# Nanobody substitutions against a DUF3303 domain-containing protein from Sulfolobaceae

Target sequence: MKVIVIHQWEDNQKDAVNNFFTQLIDMTKQKKLPKGMKLEKISIANDSKIAICEWDVDNLDLLMQAAKQFNISWKITPIVPQTLYEHKSFF

Starting nanobody, numbered sequentially: EVQLVESGGGLVQAGGSLRLSCAASGSTFGIYSMGWYRQAPGKQRVVVASITIFGDTDYSNSVKGRFTISRDNAKNTVYLQMNSLKPEDTAVYYCWLETVRGRDYWGQGTQVTVSS

In silico complex, binder last:
């Protein structure tokens, strides 16, 4: 299932957020995420202090249990999106 | 630049229990696995138990059902509860961790002695 996780932080949390995303990317590259979890994309808007993670997961509880292990101190919001419109290009 | 400090070793009679603790300090982000190895006199250092940041455990066959590994990710601390101790468990127990990128760090070891 597709899940979007929105991260929102304050200026005093920037280093912790950067460390978390570095670790998450490293785990993805090293294939060290739990089975049934696939990180597909991270988009970051530093000026707005927002990041968006796109996940393919077996279930939402698996994702949220894994997230608890990282001691995240900033706001995270999980969203199960429904596609309203999509323009596809295959080139 | 990661330091590991073990505690909780000592002398105990067979059938007794001990609890080992190990805290990681320094550059502690990126820790993936924590665990315990042991080395008996004249033998190679061998794995006892490991636990990932997600709580996935692995035990050597000689300790399954007797030892329990646990971890507190907020404190970067790993614990080993050792029950039903046998003289064969006598060894230096080393705290160990592995980073996501595969770098290993070792503690200085703590002596566990199980008397008959």
């Amino acid at each position: 299932m597709k899940v979007i996780v929105i991260h929102q932080w304050e200026d005093n949390q920037k280093d912790a957020v950067n460390n978390f995303f570095t670790q998450l990317i490293d785990m993805t590259k090293q294939k060290k995420l739990p089975k049934g979890m696939k990180l597909e994309k991270i988009s970051i808007a530093n000026d707005s202090k927002i990041a968006i993670c796109e996940w393919d997961v077996d279930n939402l509880d698996l994702l949220m249990q894994a997230a608890k292990q990282f001691n995240i101190s900033w706001k995270i919001t999980p969203i199960v999106p429904q596609t309203l419109y999509e323009h596809k290009s295959f080139f | 630049e990661v330091q590991l400090v073990e505690s909780g070793g000592g002398l105990v009679q067979a059938g007794g229990s001990l609890r080992l603790s190990c805290a990681a300090s320094g550059s502690t982000f990126g820790i993936y696995s924590m665990g315990w190895y042991r080395q008996a006199p004249g033998k190679q250092r061998v794995v006892v138990a490991s636990i990932t940041i997600f709580g996935d455990t692995d035990y050597s066959n000689s300790v399954k059902g007797r030892f329990t590994i646990s971890r507190d990710n907020a404190k970067n601390t790993v614990y080993l509860q050792m029950n039903s101790l046998k003289p064969e468990d006598t060894a230096v127990y080393y705290c160990w961790l592995e980073t996501v990128r595969g770098r290993d760090y070792w503690g200085q070891g703590t002596q566990v002695t199980v008397s008959s």

All structures and binding effects here are computed, and only experiments could confirm them.

## Round 1: F29I and R101Y

In the binder, F29 (CDR1) rests against target N19, and R101 (CDR3) forms a salt bridge with target D26. Together, F29I and R101Y are expected to reduce affinity sharply.

No reliable pose emerges. Tyrosine cannot supply arginine's positive charge, which may matter, but either substitution could be responsible. The starting sequence remains the working design.

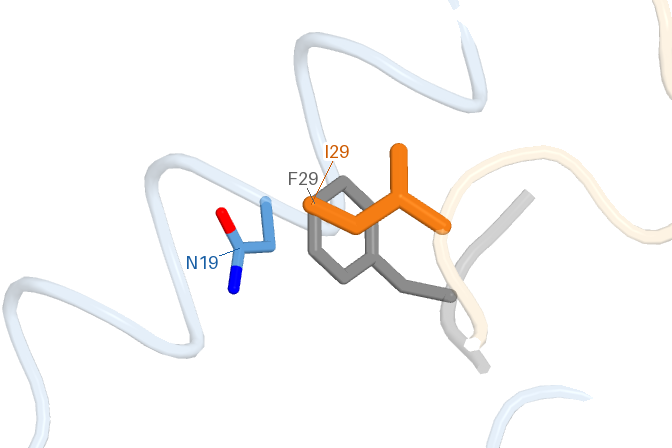
F29I near target N19, overlaid on the earlier pose, with the old side chain gray, the new one orange and target residues blue. These views use one predicted model apiece and draw its polar contacts as dashes; the text follows the consensus of the predictions, so the two can differ.

## Round 2: F29W, Y32F and I53F

Binder F29 touches target N19, and binder I53 (CDR2) touches target F70. Binder Y32 (CDR1) lies against target M27 and K32 and hydrogen-bonds to the latter's backbone. The three substitutions are expected to enhance affinity and enter the working design.

Binder F53 now reaches target Q23, M27, Q69 and F70, bridging two helical stretches, while W29 shifts to target T22. Binder F32 keeps its packing, although both it and V100 lose hydrogen bonds to target K32. Broader packing plausibly outweighs those losses.

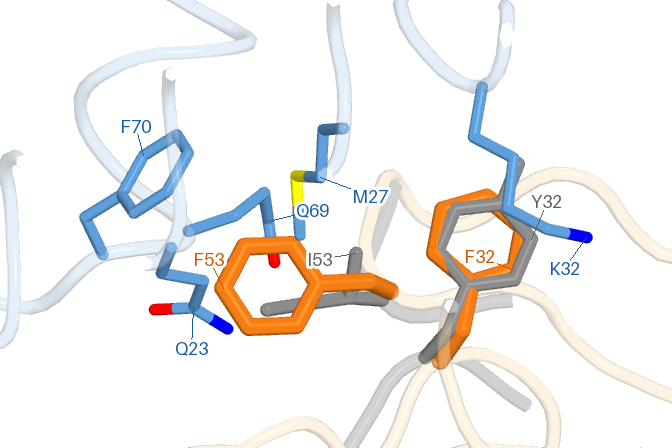
I53F and Y32F with target Q23, M27, K32, Q69 and F70.

## Round 3: F32W, F54D and T99I

Binder F32 contacts target M27 and K32, and T99 (CDR3) grazes that same lysine. Binder F54 (CDR2) nestles among target M27, L33, P34, A66, Q69 and F70. A large reduction in affinity is expected, so the working design stands.

The complex cannot be modelled confidently. Placing a charged aspartate in a mostly hydrophobic site is a likely cost, though the other substitutions may contribute.

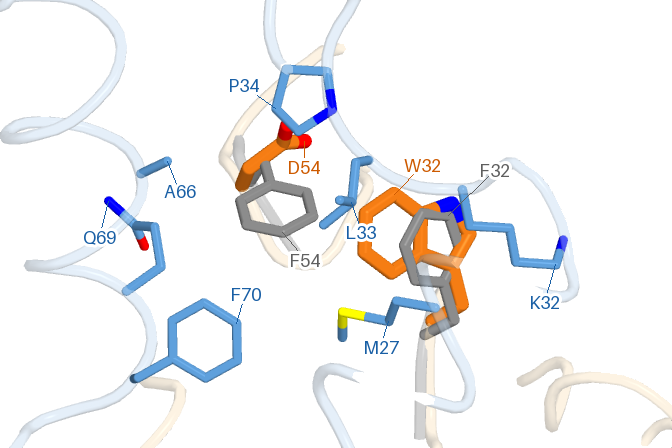
F54D and F32W overlaid on the earlier pose, with target M27, K32, L33, P34, A66, Q69 and F70.

## Round 4: F32Y and F53H

Binder F32 sits against target M27 and K32, while F53 spans target Q23, M27, Q69 and F70. This pair is expected to reduce affinity greatly and is dropped.

Binder Y32 and V100 regain their hydrogen bonds to target K32. Binder H53 adds one to the target Q69 backbone but loses Q23. The extra bonds apparently cannot compensate, perhaps because a smaller, polar ring suits the methionine and phenylalanine surface poorly.

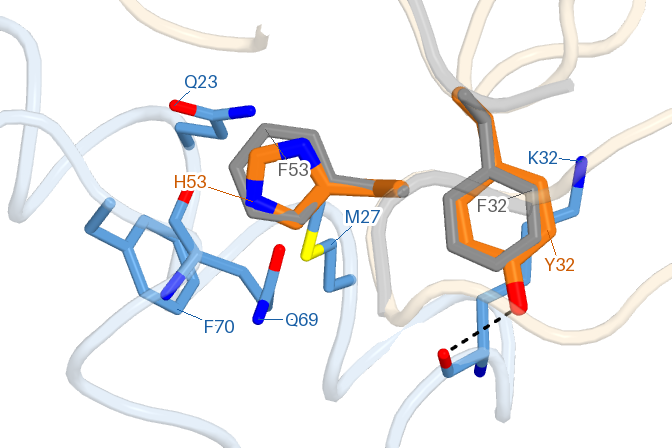
F53H and F32Y with target Q23, M27, K32, Q69 and F70.

## Round 5: G30E and R101K

Binder G30 (CDR1) has no consistent target contact, and R101 pairs with target D26. Enhanced affinity is expected from these substitutions, and both join the working design.

Binder E30 also makes no lasting contact, and K101 only brushes target D26 and Q30, so the salt bridge appears dispensable. The binder's T99 and V100 gain backbone hydrogen bonds to target K32, and W29 moves from target T22 to N19. The benefit may come indirectly from repositioned loops.

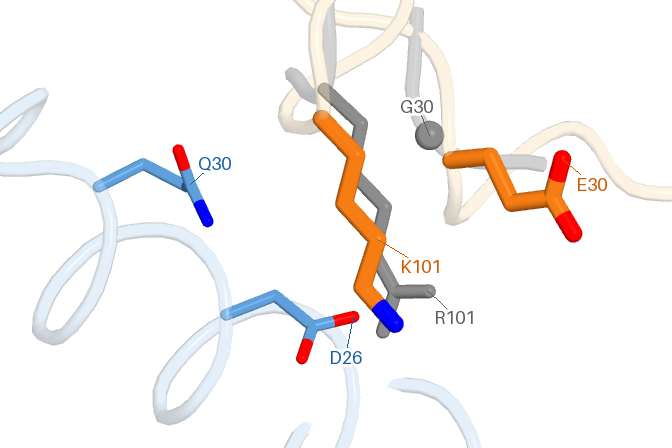
R101K and G30E with target D26 and Q30.

## Round 6: F53S and F54L

The binder's neighboring CDR2 rings, F53 and F54, share target M27, Q69 and F70 and cover much of the surrounding surface. Replacing them with serine and leucine is expected to reduce affinity substantially. Neither substitution is kept.

No dependable pose results. Serine removes most of one side chain and leucine is smaller than the ring it replaces, probably leaving the hydrophobic patch underfilled.

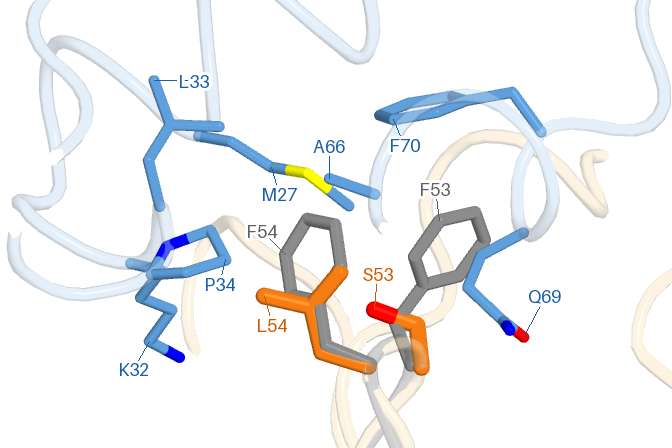
F54L and F53S overlaid on the earlier pose, with target M27, K32, L33, P34, A66, Q69 and F70.

## Round 7: W29I, F32Y and G102K

Binder W29 touches target N19, binder F32 meets target M27 and K32, and G102 (CDR3) skims that lysine. Affinity is expected to fall steeply, leaving the working design unchanged.

Binder I29 retains target N19 and adds a backbone hydrogen bond to Q23. Binder K101 forms a salt bridge with target D26, while K102 grazes target Q30 and K32. However, binder Y32 loses target M27, and F53 loses target Q23. Reduced packing may explain the decline, as may bringing two lysines together.

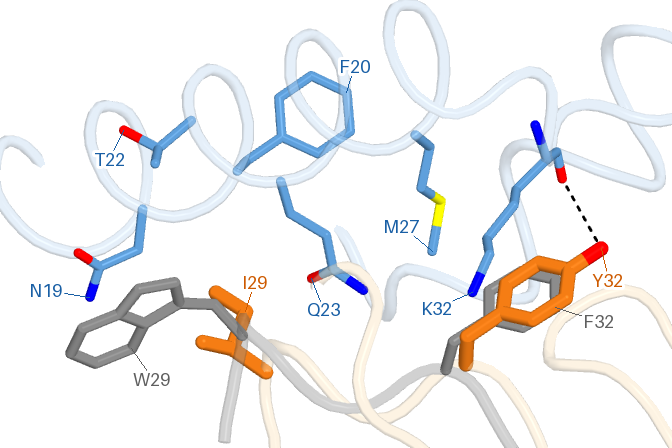
W29I and F32Y with target N19, F20, T22, Q23, M27 and K32.

## Round 8: F53M, F54L and G102A

Binder F53 and F54 cover the patch around target M27 and F70, and G102 lies at the edge of target K32. This set is expected to reduce affinity markedly and is set aside.

The variant has no trustworthy pose. Methionine and leucine are both hydrophobic, which suggests that ring shape matters too, although G102A could also restrict the CDR3 backbone.

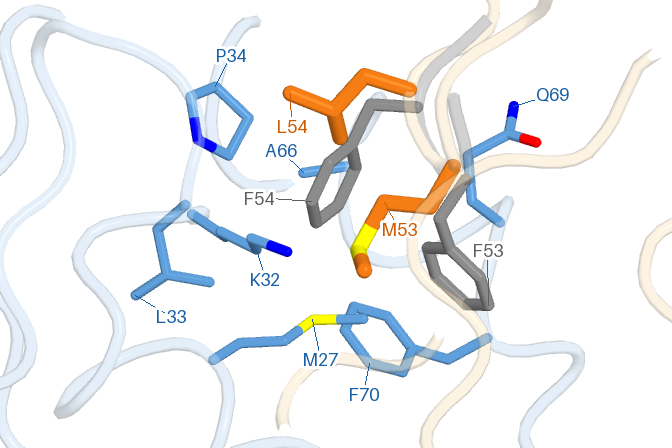
F54L and F53M overlaid on the earlier pose, with target M27, K32, L33, P34, A66, Q69 and F70.

## Round 9: I31L, F32N and T99Y

Binder I31 (CDR1) lightly touches target Q23. Binder F32 contacts target M27 and K32, and the T99 backbone hydrogen-bonds to that lysine. The expected result is a large reduction in affinity, so none is carried forward.

Placement on the target becomes uncertain. Asparagine offers little nonpolar surface to target M27, and tyrosine could crowd CDR3, but these effects cannot be separated.

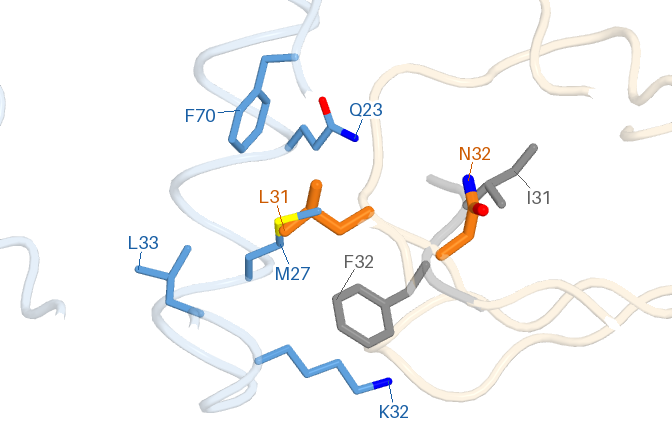
I31L and F32N overlaid on the earlier pose, with target Q23, M27, K32, L33 and F70.

## Round 10: W29S and F53V

Binder W29 leans on target N19, while F53 stretches from target Q23 and M27 to Q69 and F70. These substitutions are expected to reduce affinity heavily, and the working design stays.

No convincing pose is found. Both side chains shrink, and valine is probably too short to bridge the helical stretches.

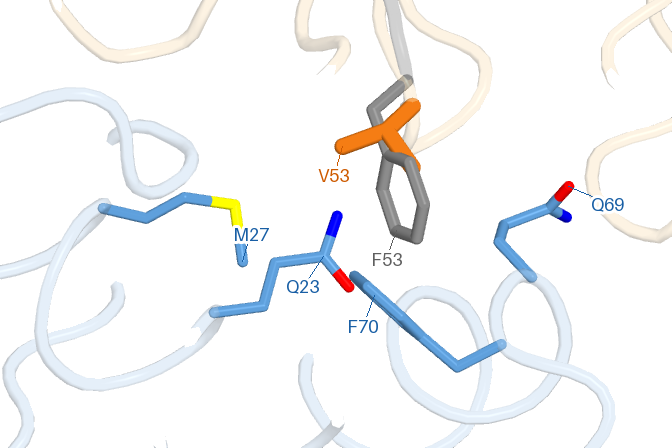
F53V with target Q23, M27, Q69 and F70.

## Round 11: F32I, F53L and V100F

Binder F32 and F53 both contact target M27. Binder V100 (CDR3) rests on target D26, M27 and Q30, with a backbone hydrogen bond to target K32. Much lower affinity is expected, and all three substitutions are discarded.

The binding arrangement is unresolved. Removing two rings and adding another may spoil the fit around target M27, even though every replacement is hydrophobic.

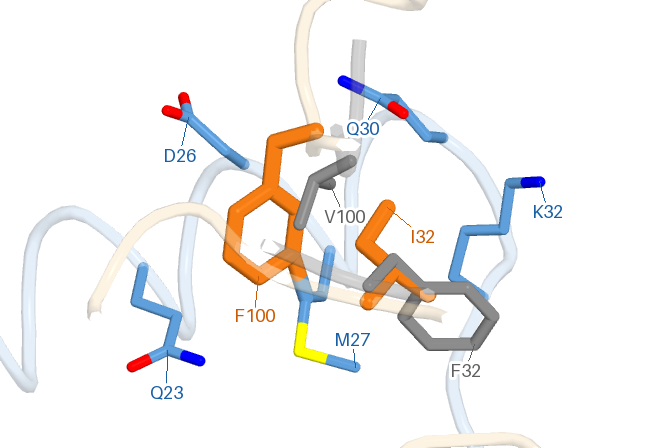
V100F and F32I with target Q23, D26, M27, Q30 and K32.

## Round 12: W29F, F32I and F53I

Binder W29 contacts target N19, while F32 and F53 meet at target M27. The combination is expected to reduce affinity severely and is not adopted.

Again the pose is unreliable. Binder F29 and I53 both supported a pose in the starting design, so suspicion falls on F32I, though it is not tested alone.

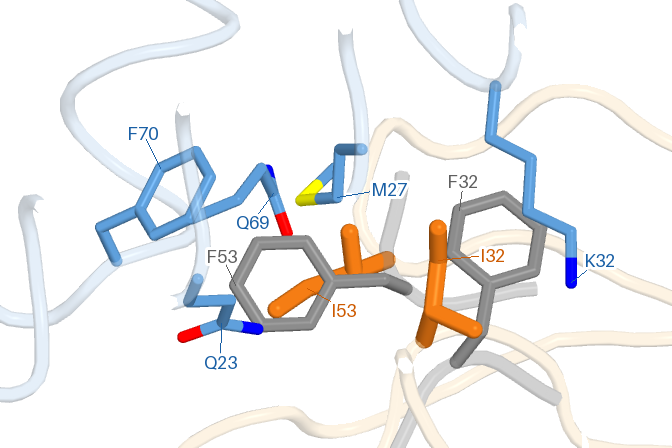
F53I and F32I with target Q23, M27, K32, Q69 and F70.

## Round 13: T52E and V100I

Binder T52 (CDR2) has no persistent target contact. Binder V100 touches target D26, M27 and Q30 and hydrogen-bonds through its backbone to target K32. The pair is expected to enhance affinity, giving a new working design.

Binder E52 makes no steady contact either, but I100 keeps valine's packing and extends to target Q23. Binder W29 also reaches that glutamine, and framework A74 meets target N71. Target K32 loses its salt bridge with binder E98 and its hydrogen bonds with T99 and position 100. Added packing may again outweigh lost polar bonds, though an indirect effect of T52E remains possible.

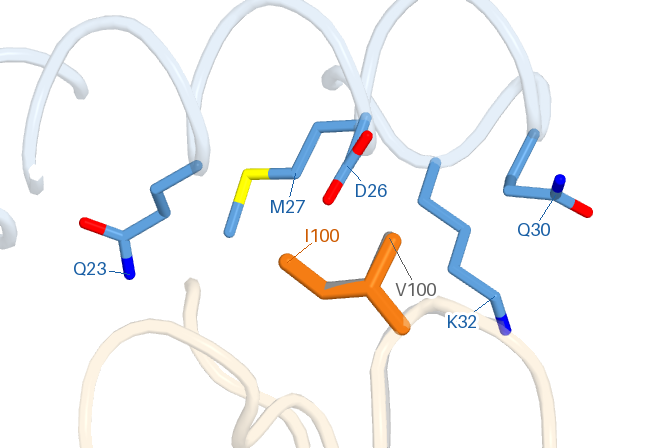
V100I with target Q23, D26, M27, Q30 and K32.

## Round 14: F53M and F54Y

Binder F53 contacts target Q23, M27, Q69 and F70, and F54 fills the adjoining site lined by target L33, P34 and A66. A large drop in affinity is expected, so both phenylalanines stay.

Binder M53 loses target Q23, Y54 retains only target P34, and A74 leaves target N71. New backbone hydrogen bonds, from binder N73 to target N71 and binder I100 to target K32, seem insufficient. Tyrosine's hydroxyl may be hard to accommodate in this nonpolar site.

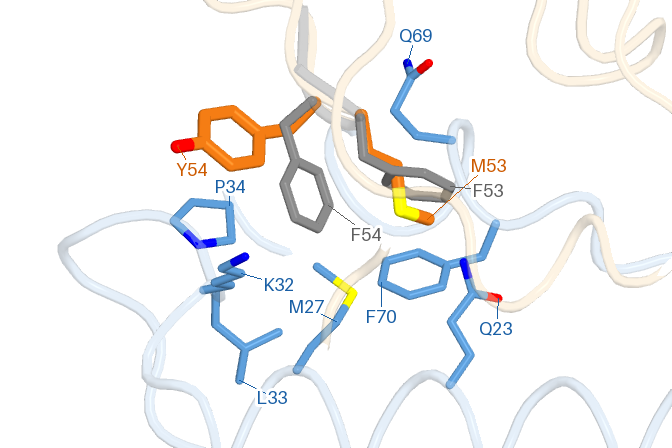
F54Y and F53M with target Q23, M27, K32, L33, P34, Q69 and F70.

## Round 15: F32L, F53Y and F54L

Binder F32, F53 and F54 all converge on target M27, with the latter two also touching target F70. Substituting all three is expected to reduce affinity drastically, and the working design is retained.

No credible pose remains. Two smaller side chains and an added hydroxyl probably disturb the aromatic cluster. Every variant containing F54L has lacked a reliable pose, but always alongside a substitution at binder position 53.

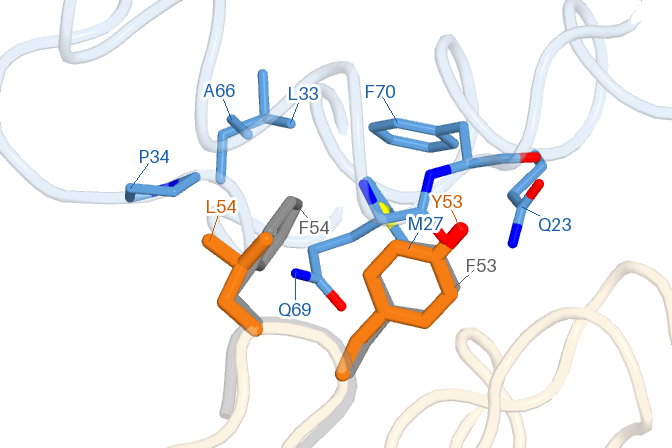
F54L and F53Y overlaid on the earlier pose, with target Q23, M27, L33, P34, A66, Q69 and F70.

## Round 16: W29F and F53I

Binder W29 lies against target N19 and Q23, and F53 against target Q23, M27, Q69 and F70. Restoring the starting residues is expected to reduce affinity considerably, so neither is kept.

Binder F29 touches target N19, T22 and Q23, with a backbone hydrogen bond to Q23. The binder's N73 and A74 gain backbone hydrogen bonds to target N71, although A74 loses its packing there, and binder E98 regains its salt bridge with target K32. Binder I53, however, reaches only target M27 and F70, making its narrower coverage the likelier cause.

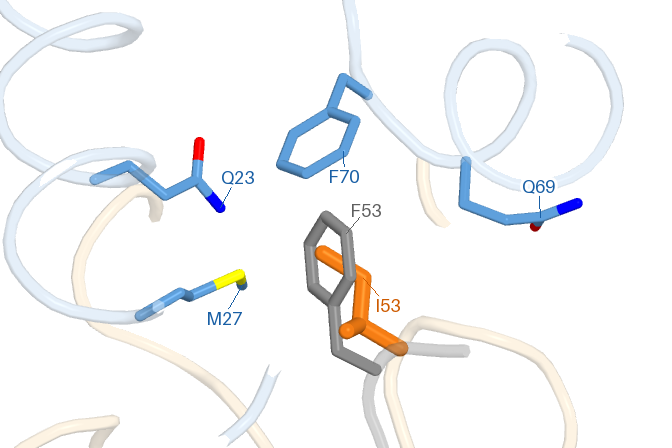
F53I with target Q23, M27, Q69 and F70.

## The best design

The round 13 design is best overall, carrying F29W, G30E, Y32F, T52E, I53F, V100I and R101K. It has a confidently modelled interface and is expected to have much higher affinity than the start.

Final sequence: EVQLVESGGGLVQAGGSLRLSCAASGSTWEIFSMGWYRQAPGKQRVVVASIEFFGDTDYSNSVKGRFTISRDNAKNTVYLQMNSLKPEDTAVYYCWLETIKGRDYWGQGTQVTVSS

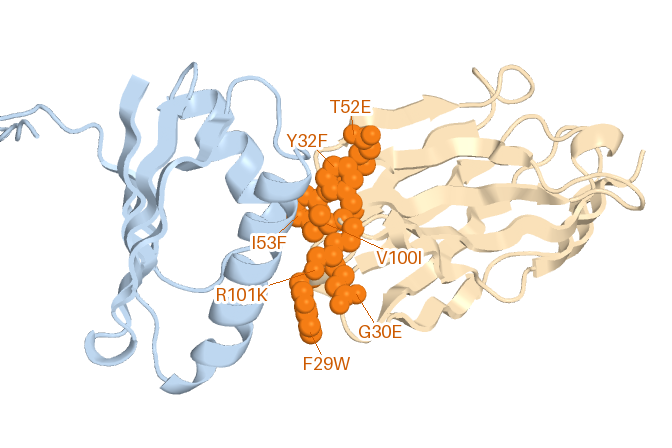
The final complex, with the target pale blue, the binder pale orange and side chains that differ from the start as orange spheres.

## What the target wants

The predictions favor close hydrophobic packing around target M27, which binder positions 32, 53, 54 and 100 all touch. Phenylalanine is preferred at 54 for the site formed by target L33, P34, A66 and F70, at 53 for bridging target Q23 to Q69 and F70, and at 32 beside target K32. Isoleucine at binder position 100 suits the helix face from target Q23 to Q30. At the edges, binder W29 covers target N19 and Q23, framework N73 hydrogen-bonds to target Q69, and A74 rests on target N71.

The predictions disfavor smaller, polar or charged replacements for the three phenylalanines, and even tyrosine or tryptophan appears only in weaker-scoring combinations once that cluster is in place. They also discourage trading packing for extra hydrogen bonds or salt bridges. Because every round combines substitutions, these preferences remain inferences about individual positions.